Reading a nanobody interface on a staphylococcal TIGR01741 family protein

The starting design is a nanobody (VHH) modelled against a TIGR01741 family protein from Staphylococcus. It uses all three CDRs and part of its framework to cover a helix and the neighbouring strands and loops. Both the structures and the binding outcomes here come from computation, not experiment.

Target sequence: MTFEEKLSQMYNKIASEISGMIPVEWEQVFTIAYVTDQAGEVIFNYTKPGSDELNYYSDIPKDCNVSKDIFKNSWYKVYRMFEELRETFKEEELEPWTSCEFDFTRDGKLNVSFDYIDWVNSEFG

Starting nanobody: EVQLVESGGGLVQAGGSLRLSCVASGIDIEDYIMAWYRQPPGNERDWVATIIGSNTHYADSVKGRFTVSRDNAKNTLYLQMNSLEPEDTATYYCWDFANKIWGQGTLVTVSS

This is the structural model for those sequences.
């Protein structure tokens, strides 16, 4: 399995898991993951069909009547998927990224980009 | 190598039904994101439907008439098309989200 094939498998898993956390119809999902060896954060926001209004992932348990514990467990699963994605870069002896923008739409389009900024140690390190 | 092969197209009268198949090889489509697009004669490819995890999404023009599904044991994506209209005439393609690979397409012609 090539590096590109591994990435493709991981991208499908990440998008599928995030989609499963949104229990309403959506048009676009905007995700950013910050991952280091010590800490990380995953944020995703979505739009509904016919609207540009952003709906924040952190509001899903309240707005959609989803168990906070179930939602948190799914969030950790997504976070670990991004950790695995970053580990794949290390296994290929590539510089591990520090943030990943991961955007997808209901029509099956995906945009992924990586950044290498040391966000953990820049202002608060 | 990833390959997608569509089948099930043909000539059908308006109001009729067809079921399209897309057999995948080189990937396991379980939990994969797959989509159907269509290209009417002389036009661009238009999105039809997407299956992502356990969720399905449809273009407004086909909602309620078309159903996307998959059979993981057969590694096959389906598009059930009901209440067909002449405007549904197109070459239908399956699309692999992450690998960005198209199948070769299957032609559906809907006559009045």
């Amino acid at each position: 399995m090539t590096f590109e094939e591994k990435l493709s498998q991981m991208y499908n898993k990440i998008a599928s898991e995030i989609s499963g956390m949104i229990p309403v119809e959506w048009e676009q999902v905007f995700t950013i993951a910050y991952v280091t060896d010590q800490a990380g954060e995953v944020i995703f926001n979505y739009t509904k069909p016919g609207s540009d209004e952003l709906n924040y992932y952190s509001d899903i348990p309240k707005d959609c009547n989803v168990s906070k514990d179930i939602f948190k467990n799914s969030w950790y699963k997504v976070y670990r998927m991004f950790e695995e994605l970053r580990e794949t870069f290390k296994e290929e002896e590539l510089e591990p990224w520090t943030s990943c923008e991961f955007d997808f739409t209901r029509d099956g389009k995906l945009n992924v980009s990586f950044d290498y900024i040391d966000w953990v140690n820049s202002e608060f390190g | 190598e990833v390959q997608l092969v569509e089948s099930g197209g043909g000539l059908v009268q308006a109001g009729g039904s067809l079921r399209l198949s897309c057999v995948a090889s080189g990937i396991d489509i379980e939990d994969y994101i797959m989509a159907w697009y269509r290209q009417p004669p002389g036009n661009e490819r238009d999105w039809v439907a997407t299956i992502i995890g356990s969720n399905t999404h449809y273009a407004d023009s086909v909602k309620g008439r078309f159903t996307v599904s998959r059979d993981n044991a057969k590694n096959t994506l389906y598009l059930q098309m009901n209440s067909l209209e002449p405007e549904d005439t197109a070459t239908y393609y399956c699309w692999d989200f992450a690998n960005k690979i198209w199948g070769q397409g299957t032609l559906v012609t809907v006559s009045s």

Numbering runs sequentially along each chain, not by an antibody scheme. The binder's CDR1 lies along the target helix around Asn12, CDR2 reaches target Trp26 and Arg106, and CDR3 spans from target Ser8 to the strand containing Gly108. Framework Tyr37 and Trp47 meet the target loop at Arg106 and Asp107. Each mutant is built on the baseline, meaning the best design so far.

The first mutant is F97Y. In CDR3, Phe97 rests against target Ala15, Phe104, Gly108, Lys109 and Leu110. Given this substitution, the binder will likely bind far worse, and the model cannot place it reliably. The site is largely nonpolar, so the added hydroxyl may lack both room and a hydrogen-bonding partner.

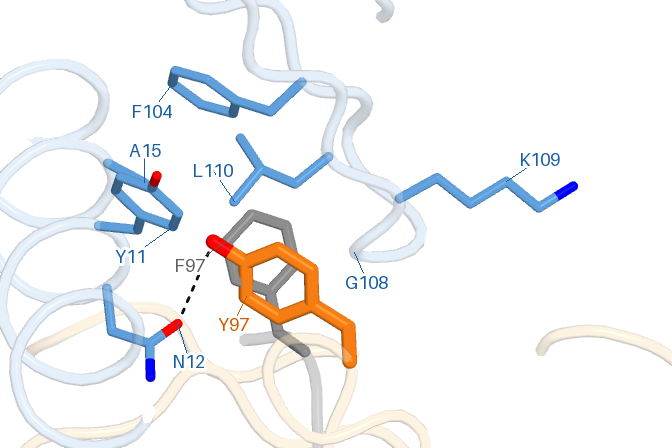
F97Y, with the old side chain gray, the new one orange, and target residues including Ala15, Phe104 and Leu110 blue. In every panel, a dashed line is a polar contact in that particular model; the discussion ignores those that don't recur across predictions.

Next is Y32L+H57W+F97I. Besides Phe97, this replaces CDR1's Tyr32, which contacts target Gln9 and Asn12 and hydrogen-bonds to the former, and CDR2's His57, which lies against target Trp26 and Arg106. Predicted binding is much weaker than the baseline's, with no dependable pose. Branched isoleucine may fill the phenyl ring's space poorly, but the three effects cannot be separated.

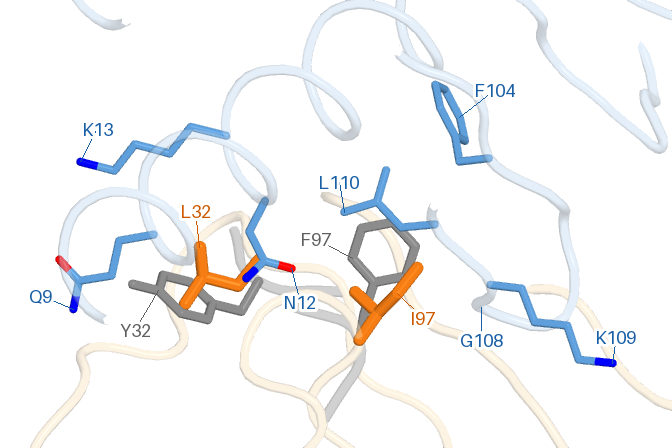
F97I and Y32L near target Gln9, Asn12, Phe104 and Leu110.

Y58W changes a CDR2 residue that only grazes target Arg106. The modelled interaction is greatly strengthened, and this becomes the baseline. Trp58 hydrogen-bonds to Arg106 through its own backbone. Binder Tyr32 gains a hydrogen bond to target Ser8 and binder Trp95 settles against target Lys109, while binder Asp31 loses its backbone bond to target Ser16. The indole probably acts indirectly, adjusting how the nanobody sits.

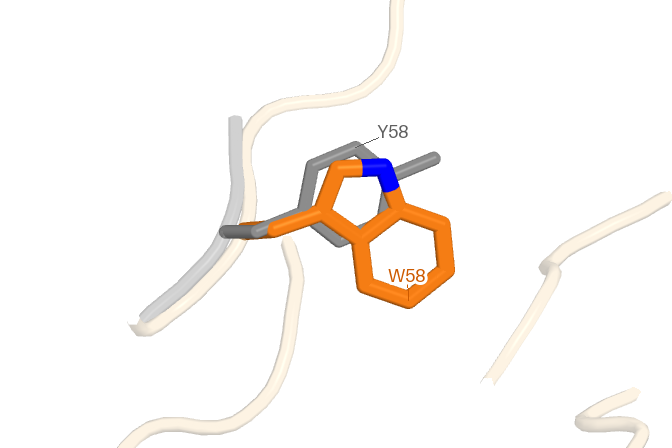
Y58W, with no target residue near enough to be drawn.

In D31E+T50V+N99L, the outgoing Asp31 brushes target Asn12, Thr50 in CDR2 hydrogen-bonds to the backbone of target Arg106 and Gly108, and Asn99 in CDR3 hydrogen-bonds to target Ser8. Binding appears sharply diminished in the prediction, and placement is uncertain. Valine resembles threonine but lacks the hydroxyl, and leucine cannot replace asparagine's amide, so lost polar bonds are a plausible cause.

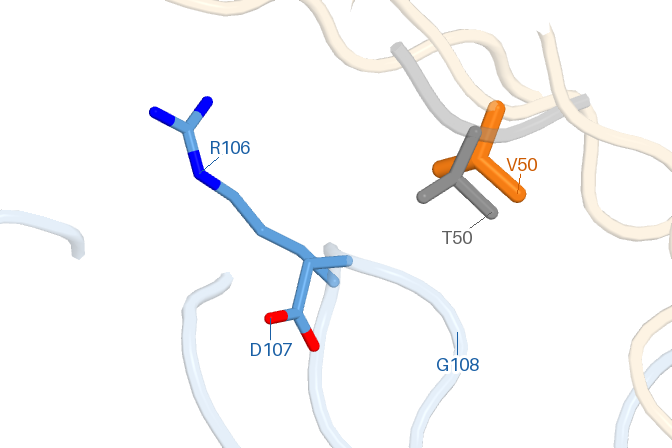
T50V beside target Arg106, Asp107 and Gly108.

I52H+H57P+N99F replaces CDR2's Ile52, which touches target Ser16, Ser19 and Trp26, along with His57 at Trp26 and Arg106 and Asn99 at Ser8. Against the baseline, this is predicted to be a much weaker binder, without a convincing pose. A polar ring at 52, a backbone-restricting proline at 57 or the missing amide at 99 could each contribute.

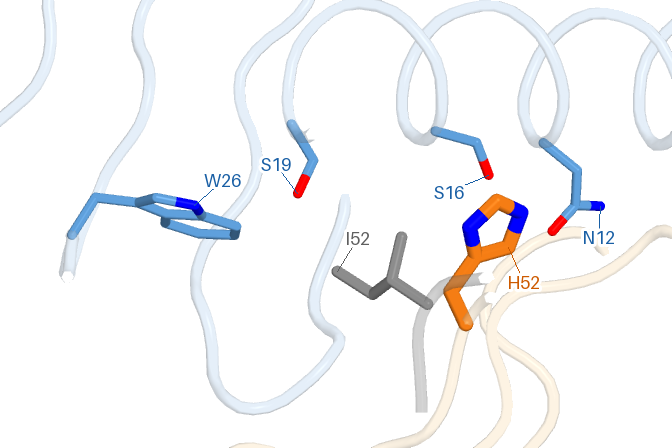
I52H laid onto the earlier design's pose, near target Ser16, Ser19 and Trp26.

D31Y+Y32T+H57Y alters Asp31, marginally touching target Asn12; Tyr32, which lies along target Ser8, Gln9 and Asn12 and bonds to Ser8; and His57, against target Trp26 and Arg106. With these in place, the binder is expected to underperform the baseline badly. No trustworthy arrangement emerges, so added bulk at 31 or 57 cannot be distinguished from the lost ring at 32.

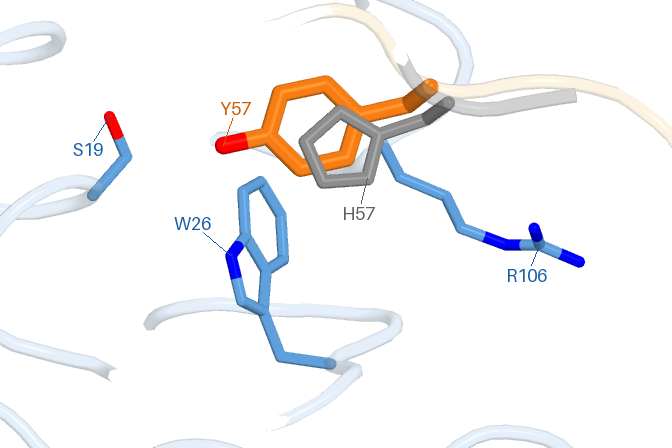
H57Y with target Ser19, Trp26 and Arg106.

F97Y now goes onto the Trp58 baseline, where Phe97 still occupies the site around target Ala15, Phe104 and Leu110. This mutant will likely bind far worse, and again it cannot be docked with confidence. The same result on two backgrounds suggests that the hydroxyl itself is the problem.

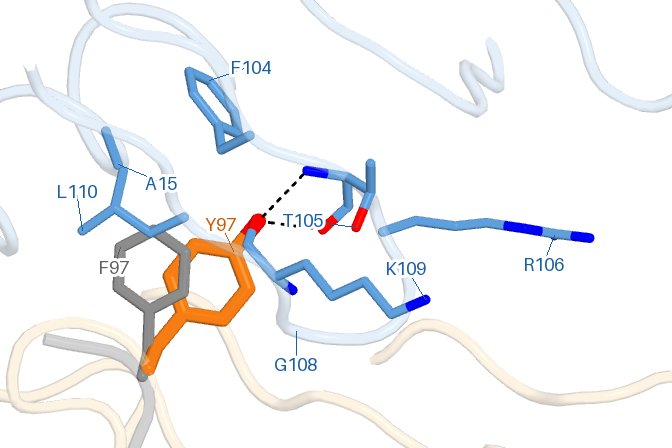
F97Y among target Ala15, Phe104, Gly108 and Leu110.

K100T changes a CDR3 lysine that hydrogen-bonds to the backbone of target Leu110. Its computed binding is much weaker than the baseline's. Thr100 makes no lasting contact. Binder Phe97 picks up target Asn12, but the Trp58 bond to target Arg106 and the Trp95 contact with target Lys109 disappear. Threonine is probably too short to reach Leu110, and losing that tether may shift the whole binder.

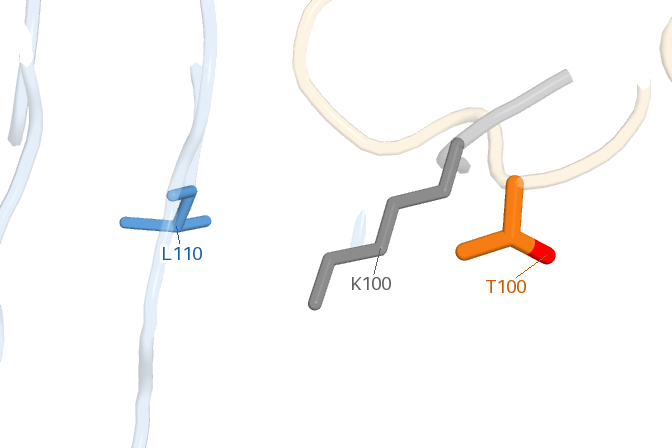
K100T next to target Leu110.

I33L+T50F+F97Y involves CDR1's Ile33, which touches target Ala15 and bonds through its backbone to target Asn12, plus Thr50 at the Arg106 loop and Phe97 in its nonpolar site. The predicted interaction is severely weakened, and the pose is unresolved. F97Y alone could account for that, so little is learned about the other two.

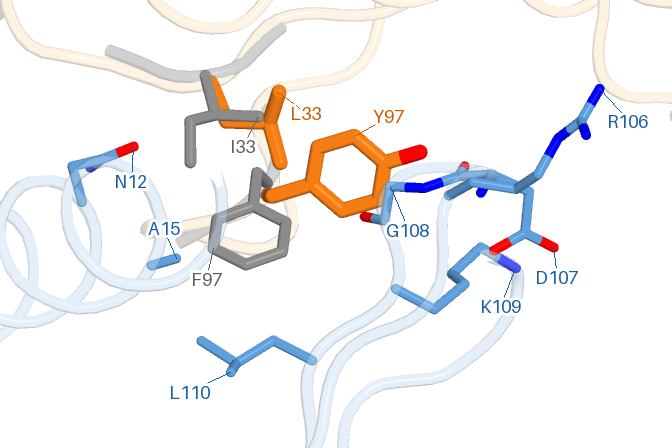
F97Y and I33L laid onto the earlier design's pose, near target Asn12, Ala15 and Leu110.

D31E+F97Y+K100V combines changes at Asp31, on the fringe of target Asn12, Phe97, against target Phe104 and its neighbours, and Lys100, bonded to target Leu110. Modelled binding appears greatly diminished, with no reliable placement. On top of the unfavorable tyrosine, valine cannot supply lysine's side-chain hydrogen bond. The glutamate's effect is hidden.

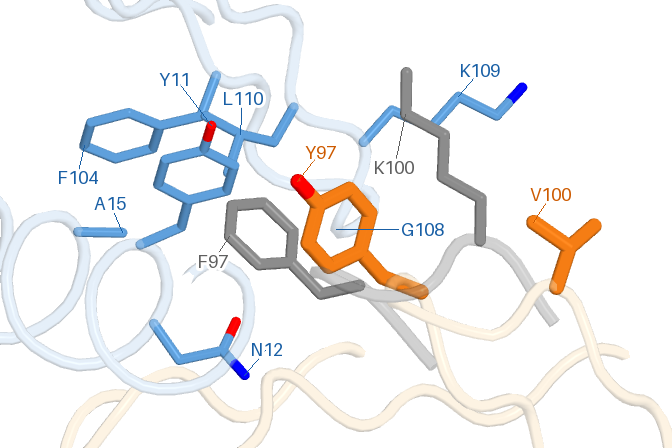
F97Y and K100V with target Ala15, Phe104, Lys109 and Leu110.

D31S+Y32T+S54G shrinks three residues. Asp31 skims target Asn12, Tyr32 bonds to target Ser8 and contacts Gln9 and Asn12, and CDR2's Ser54 has no consistent partner. Versus the baseline, this is predicted to be the stronger binder, and it becomes the new baseline. Ser31 and Thr32 only brush Asn12 and Gly54 stays out of contact, so the contacts do not explain the gain, and no one substitution can be credited. Tyr32 is evidently dispensable here, which points toward the new tyrosines in the earlier D31Y+Y32T+H57Y result.

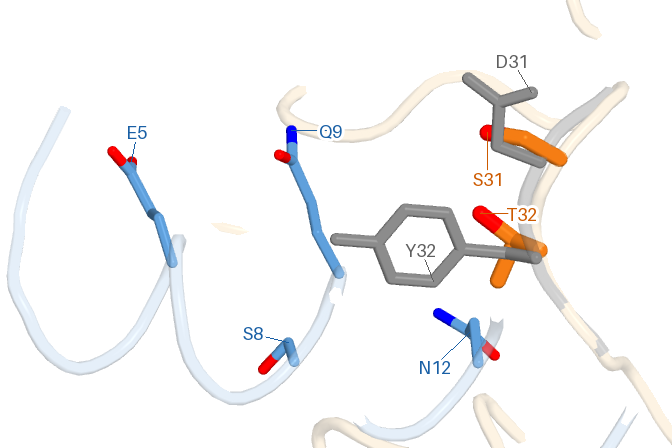
Y32T and D31S beside target Glu5, Ser8, Gln9 and Asn12.

W58Y restores the original residue where Trp58 makes its backbone bond to target Arg106. With tyrosine back, the binder is expected to fall far short of the baseline. Tyr58 only grazes Arg106, and binder Thr50 loses its bond to target Gly108. Binder Lys63 gains a salt bridge to target Glu25, which apparently does not compensate. This supports the idea that tryptophan helps seat CDR2 against the target loop.

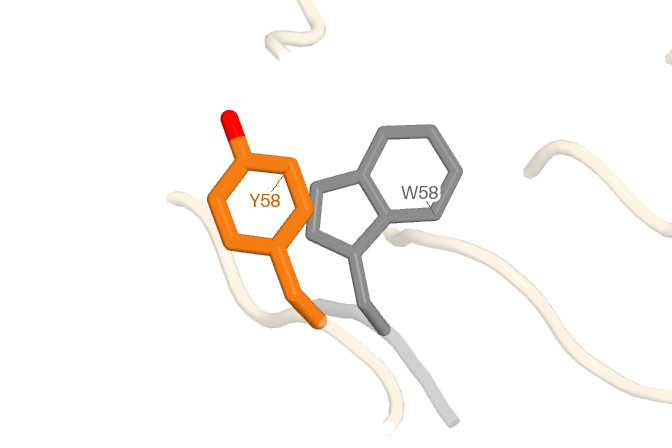
W58Y, with no target residue within drawing distance.

T50W+I52V+H57A reworks CDR2. Thr50 bonds to the target backbone at Arg106 and Gly108, Ile52 now touches target Ala15, Ser19, Trp26 and Phe104, and His57 meets target Trp26 and Arg106. Given these changes, the binder will likely bind far worse, and the model finds no settled pose. Tryptophan may crowd the loop while the smaller residues leave gaps.

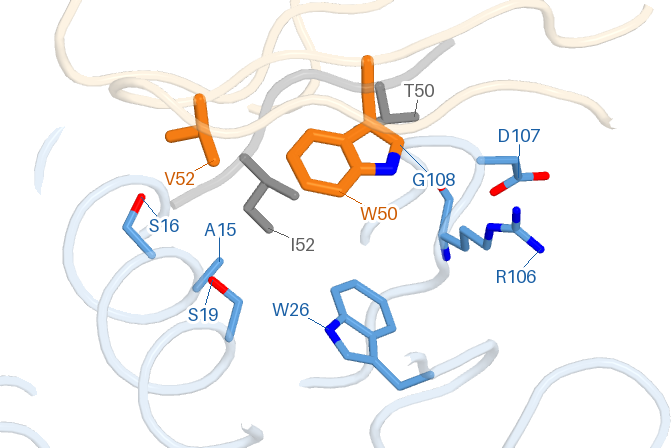
T50W and I52V laid onto the earlier design's pose, near target Ala15, Trp26, Arg106 and Gly108.

H57R changes only the histidine lying against target Trp26 and Arg106. Predicted binding is far weaker than the baseline's, and the arrangement is uncertain. A long, positive side chain beside Arg106 could bring repulsion as well as a poor fit. Histidine's compact, usually neutral ring seems better suited.

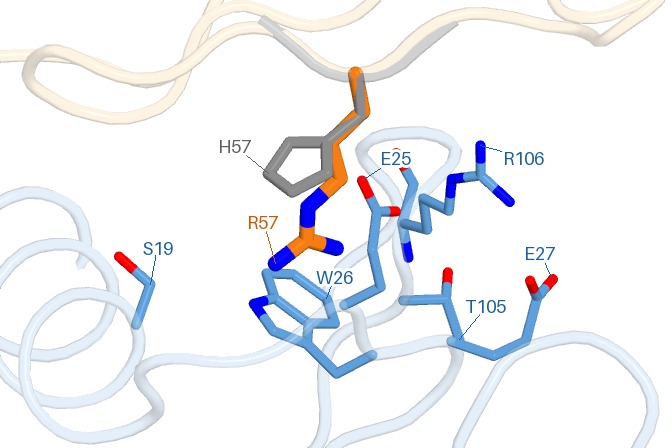
H57R laid onto the earlier design's pose, near target Glu25, Trp26 and Arg106.

T32Q+I52Q+W58Q puts glutamine in place of Thr32, lightly touching target Asn12, Ile52, in the patch by target Trp26 and Phe104, and Trp58, backbone-bonded to target Arg106. The computed interaction is greatly weakened, leaving no credible pose. Flexible amides are probably poor replacements for the hydrophobic residues at 52 and 58, though neither is isolated here.

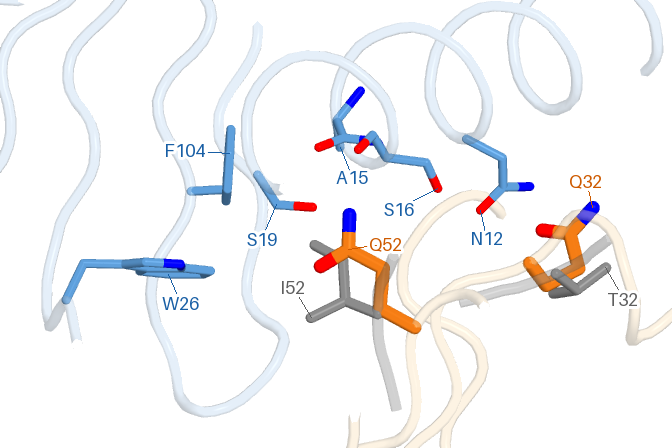
I52Q and T32Q laid onto the earlier design's pose, near target Asn12, Ala15, Trp26 and Phe104.

I52L swaps the isoleucine touching target Ala15, Ser19, Trp26 and Phe104 for its isomer. In the model, binding appears heavily diminished, and the binder cannot be positioned with confidence. Size and hydrophobicity hardly change, so the position of the branch probably matters, for either the fit or the local backbone shape.

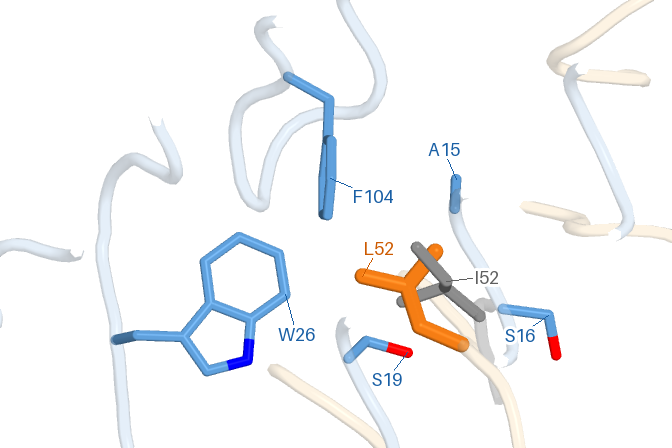
I52L among target Ala15, Ser19, Trp26 and Phe104.

A35Q+H57Y+F97M changes CDR1's Ala35, just in reach of target Asp107, together with His57 at target Trp26 and Arg106 and Phe97 at the Phe104 site. This is probably a much weaker binder than the baseline, and its predicted placement is unreliable. Methionine lacks a flat, rigid ring, while the other two add bulk near the target loop. Any of them could be responsible.

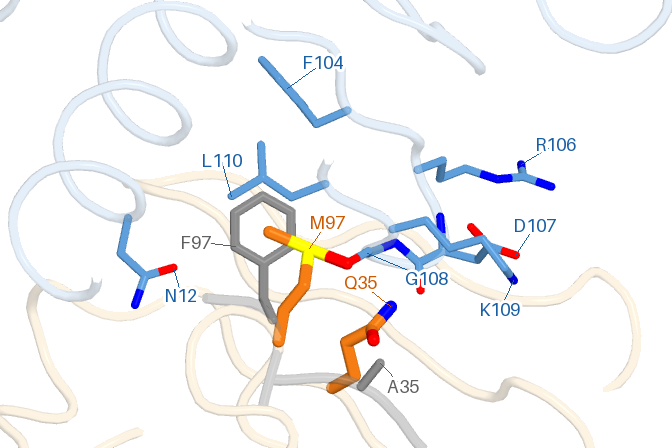
F97M and A35Q with target Phe104, Arg106, Asp107 and Leu110.

T32H replaces the threonine that brushes target Asn12. With histidine in place, the binder is predicted to underperform the baseline, though less drastically than the other rejected mutants. His32 gains a hydrogen bond to Asn12, and binder Lys63 no longer sits near the like-charged target Arg106. Both look favorable, so the contacts leave this result unexplained.

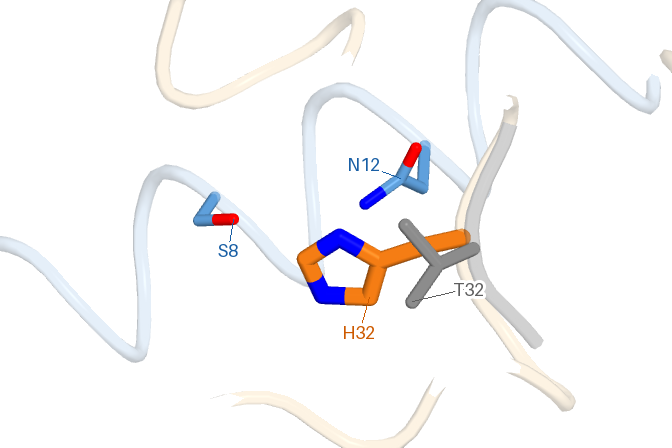
T32H beside target Ser8 and Asn12.

T32S+I52Q+G53S alters Thr32 at the edge of target Asn12, Ile52 against target Ala15, Ser19, Trp26 and Phe104, and CDR2's Gly53, which skims target Ser16 and Ser19. This mutant will likely bind far worse, and no dependable pose is found. Losing isoleucine's fit is a reasonable suspect given I52L, although a side chain at 53 might also crowd the helix.

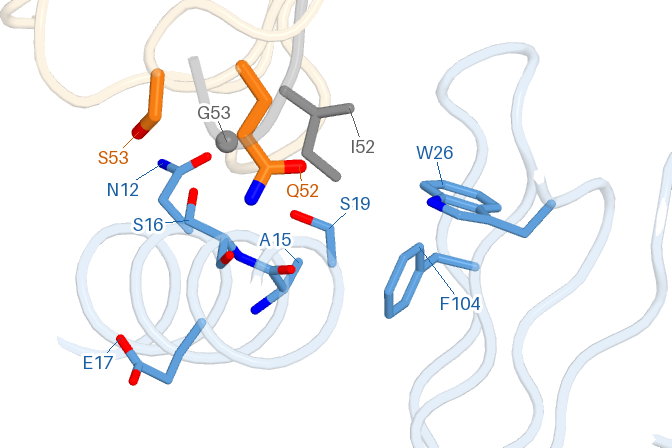
I52Q and G53S laid onto the earlier design's pose, near target Ser16, Ser19, Trp26 and Phe104.

The best design overall carries D31S+Y32T+S54G+Y58W. It is predicted to bind far better than the start, with a confidently modelled interface.

Final nanobody: EVQLVESGGGLVQAGGSLRLSCVASGIDIESTIMAWYRQPPGNERDWVATIIGGNTHWADSVKGRFTVSRDNAKNTLYLQMNSLEPEDTATYYCWDFANKIWGQGTLVTVSS

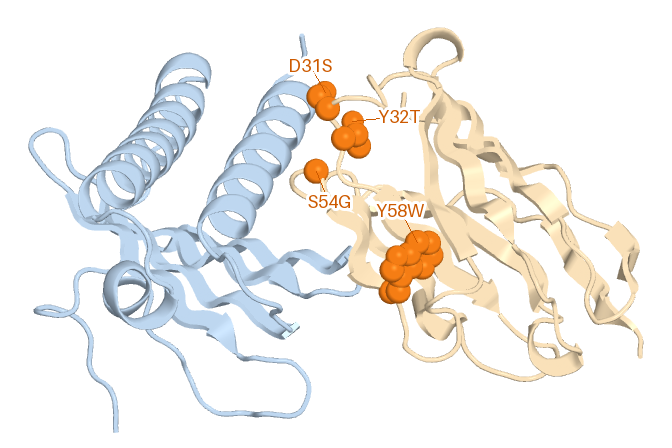
The final complex, with the target pale blue, the binder pale orange and the side chains that differ from the start as orange spheres.

For this target, the predictions favor precisely shaped contacts: binder Phe97 in the nonpolar site around target Ala15, Phe104 and Leu110, Ile52 between the target helix and Trp26, and His57 against target Trp26 and Arg106. Around these, they favor hydrogen bonds to the target backbone, from the small, polar Thr50 to Arg106 and Gly108 and from the long Lys100 to Leu110. Tryptophan is preferred over tyrosine at binder position 58, apparently for how it seats CDR2.

Binder Ile33 and Asn99 hold the target helix at Asn12 and Ser8, while Tyr37, Trp47 and Trp95 line the target stretch from Arg106 to Lys109, though none of these is tested alone. Small residues at binder positions 31, 32 and 54 are favored as a set. The models argue against a hydroxyl on the ring at 97, leucine at 52, arginine at 57 and shortening Lys100 to threonine. They also warn against judging a substitution by an added hydrogen bond or salt bridge, since each turns up in a mutant predicted to bind worse.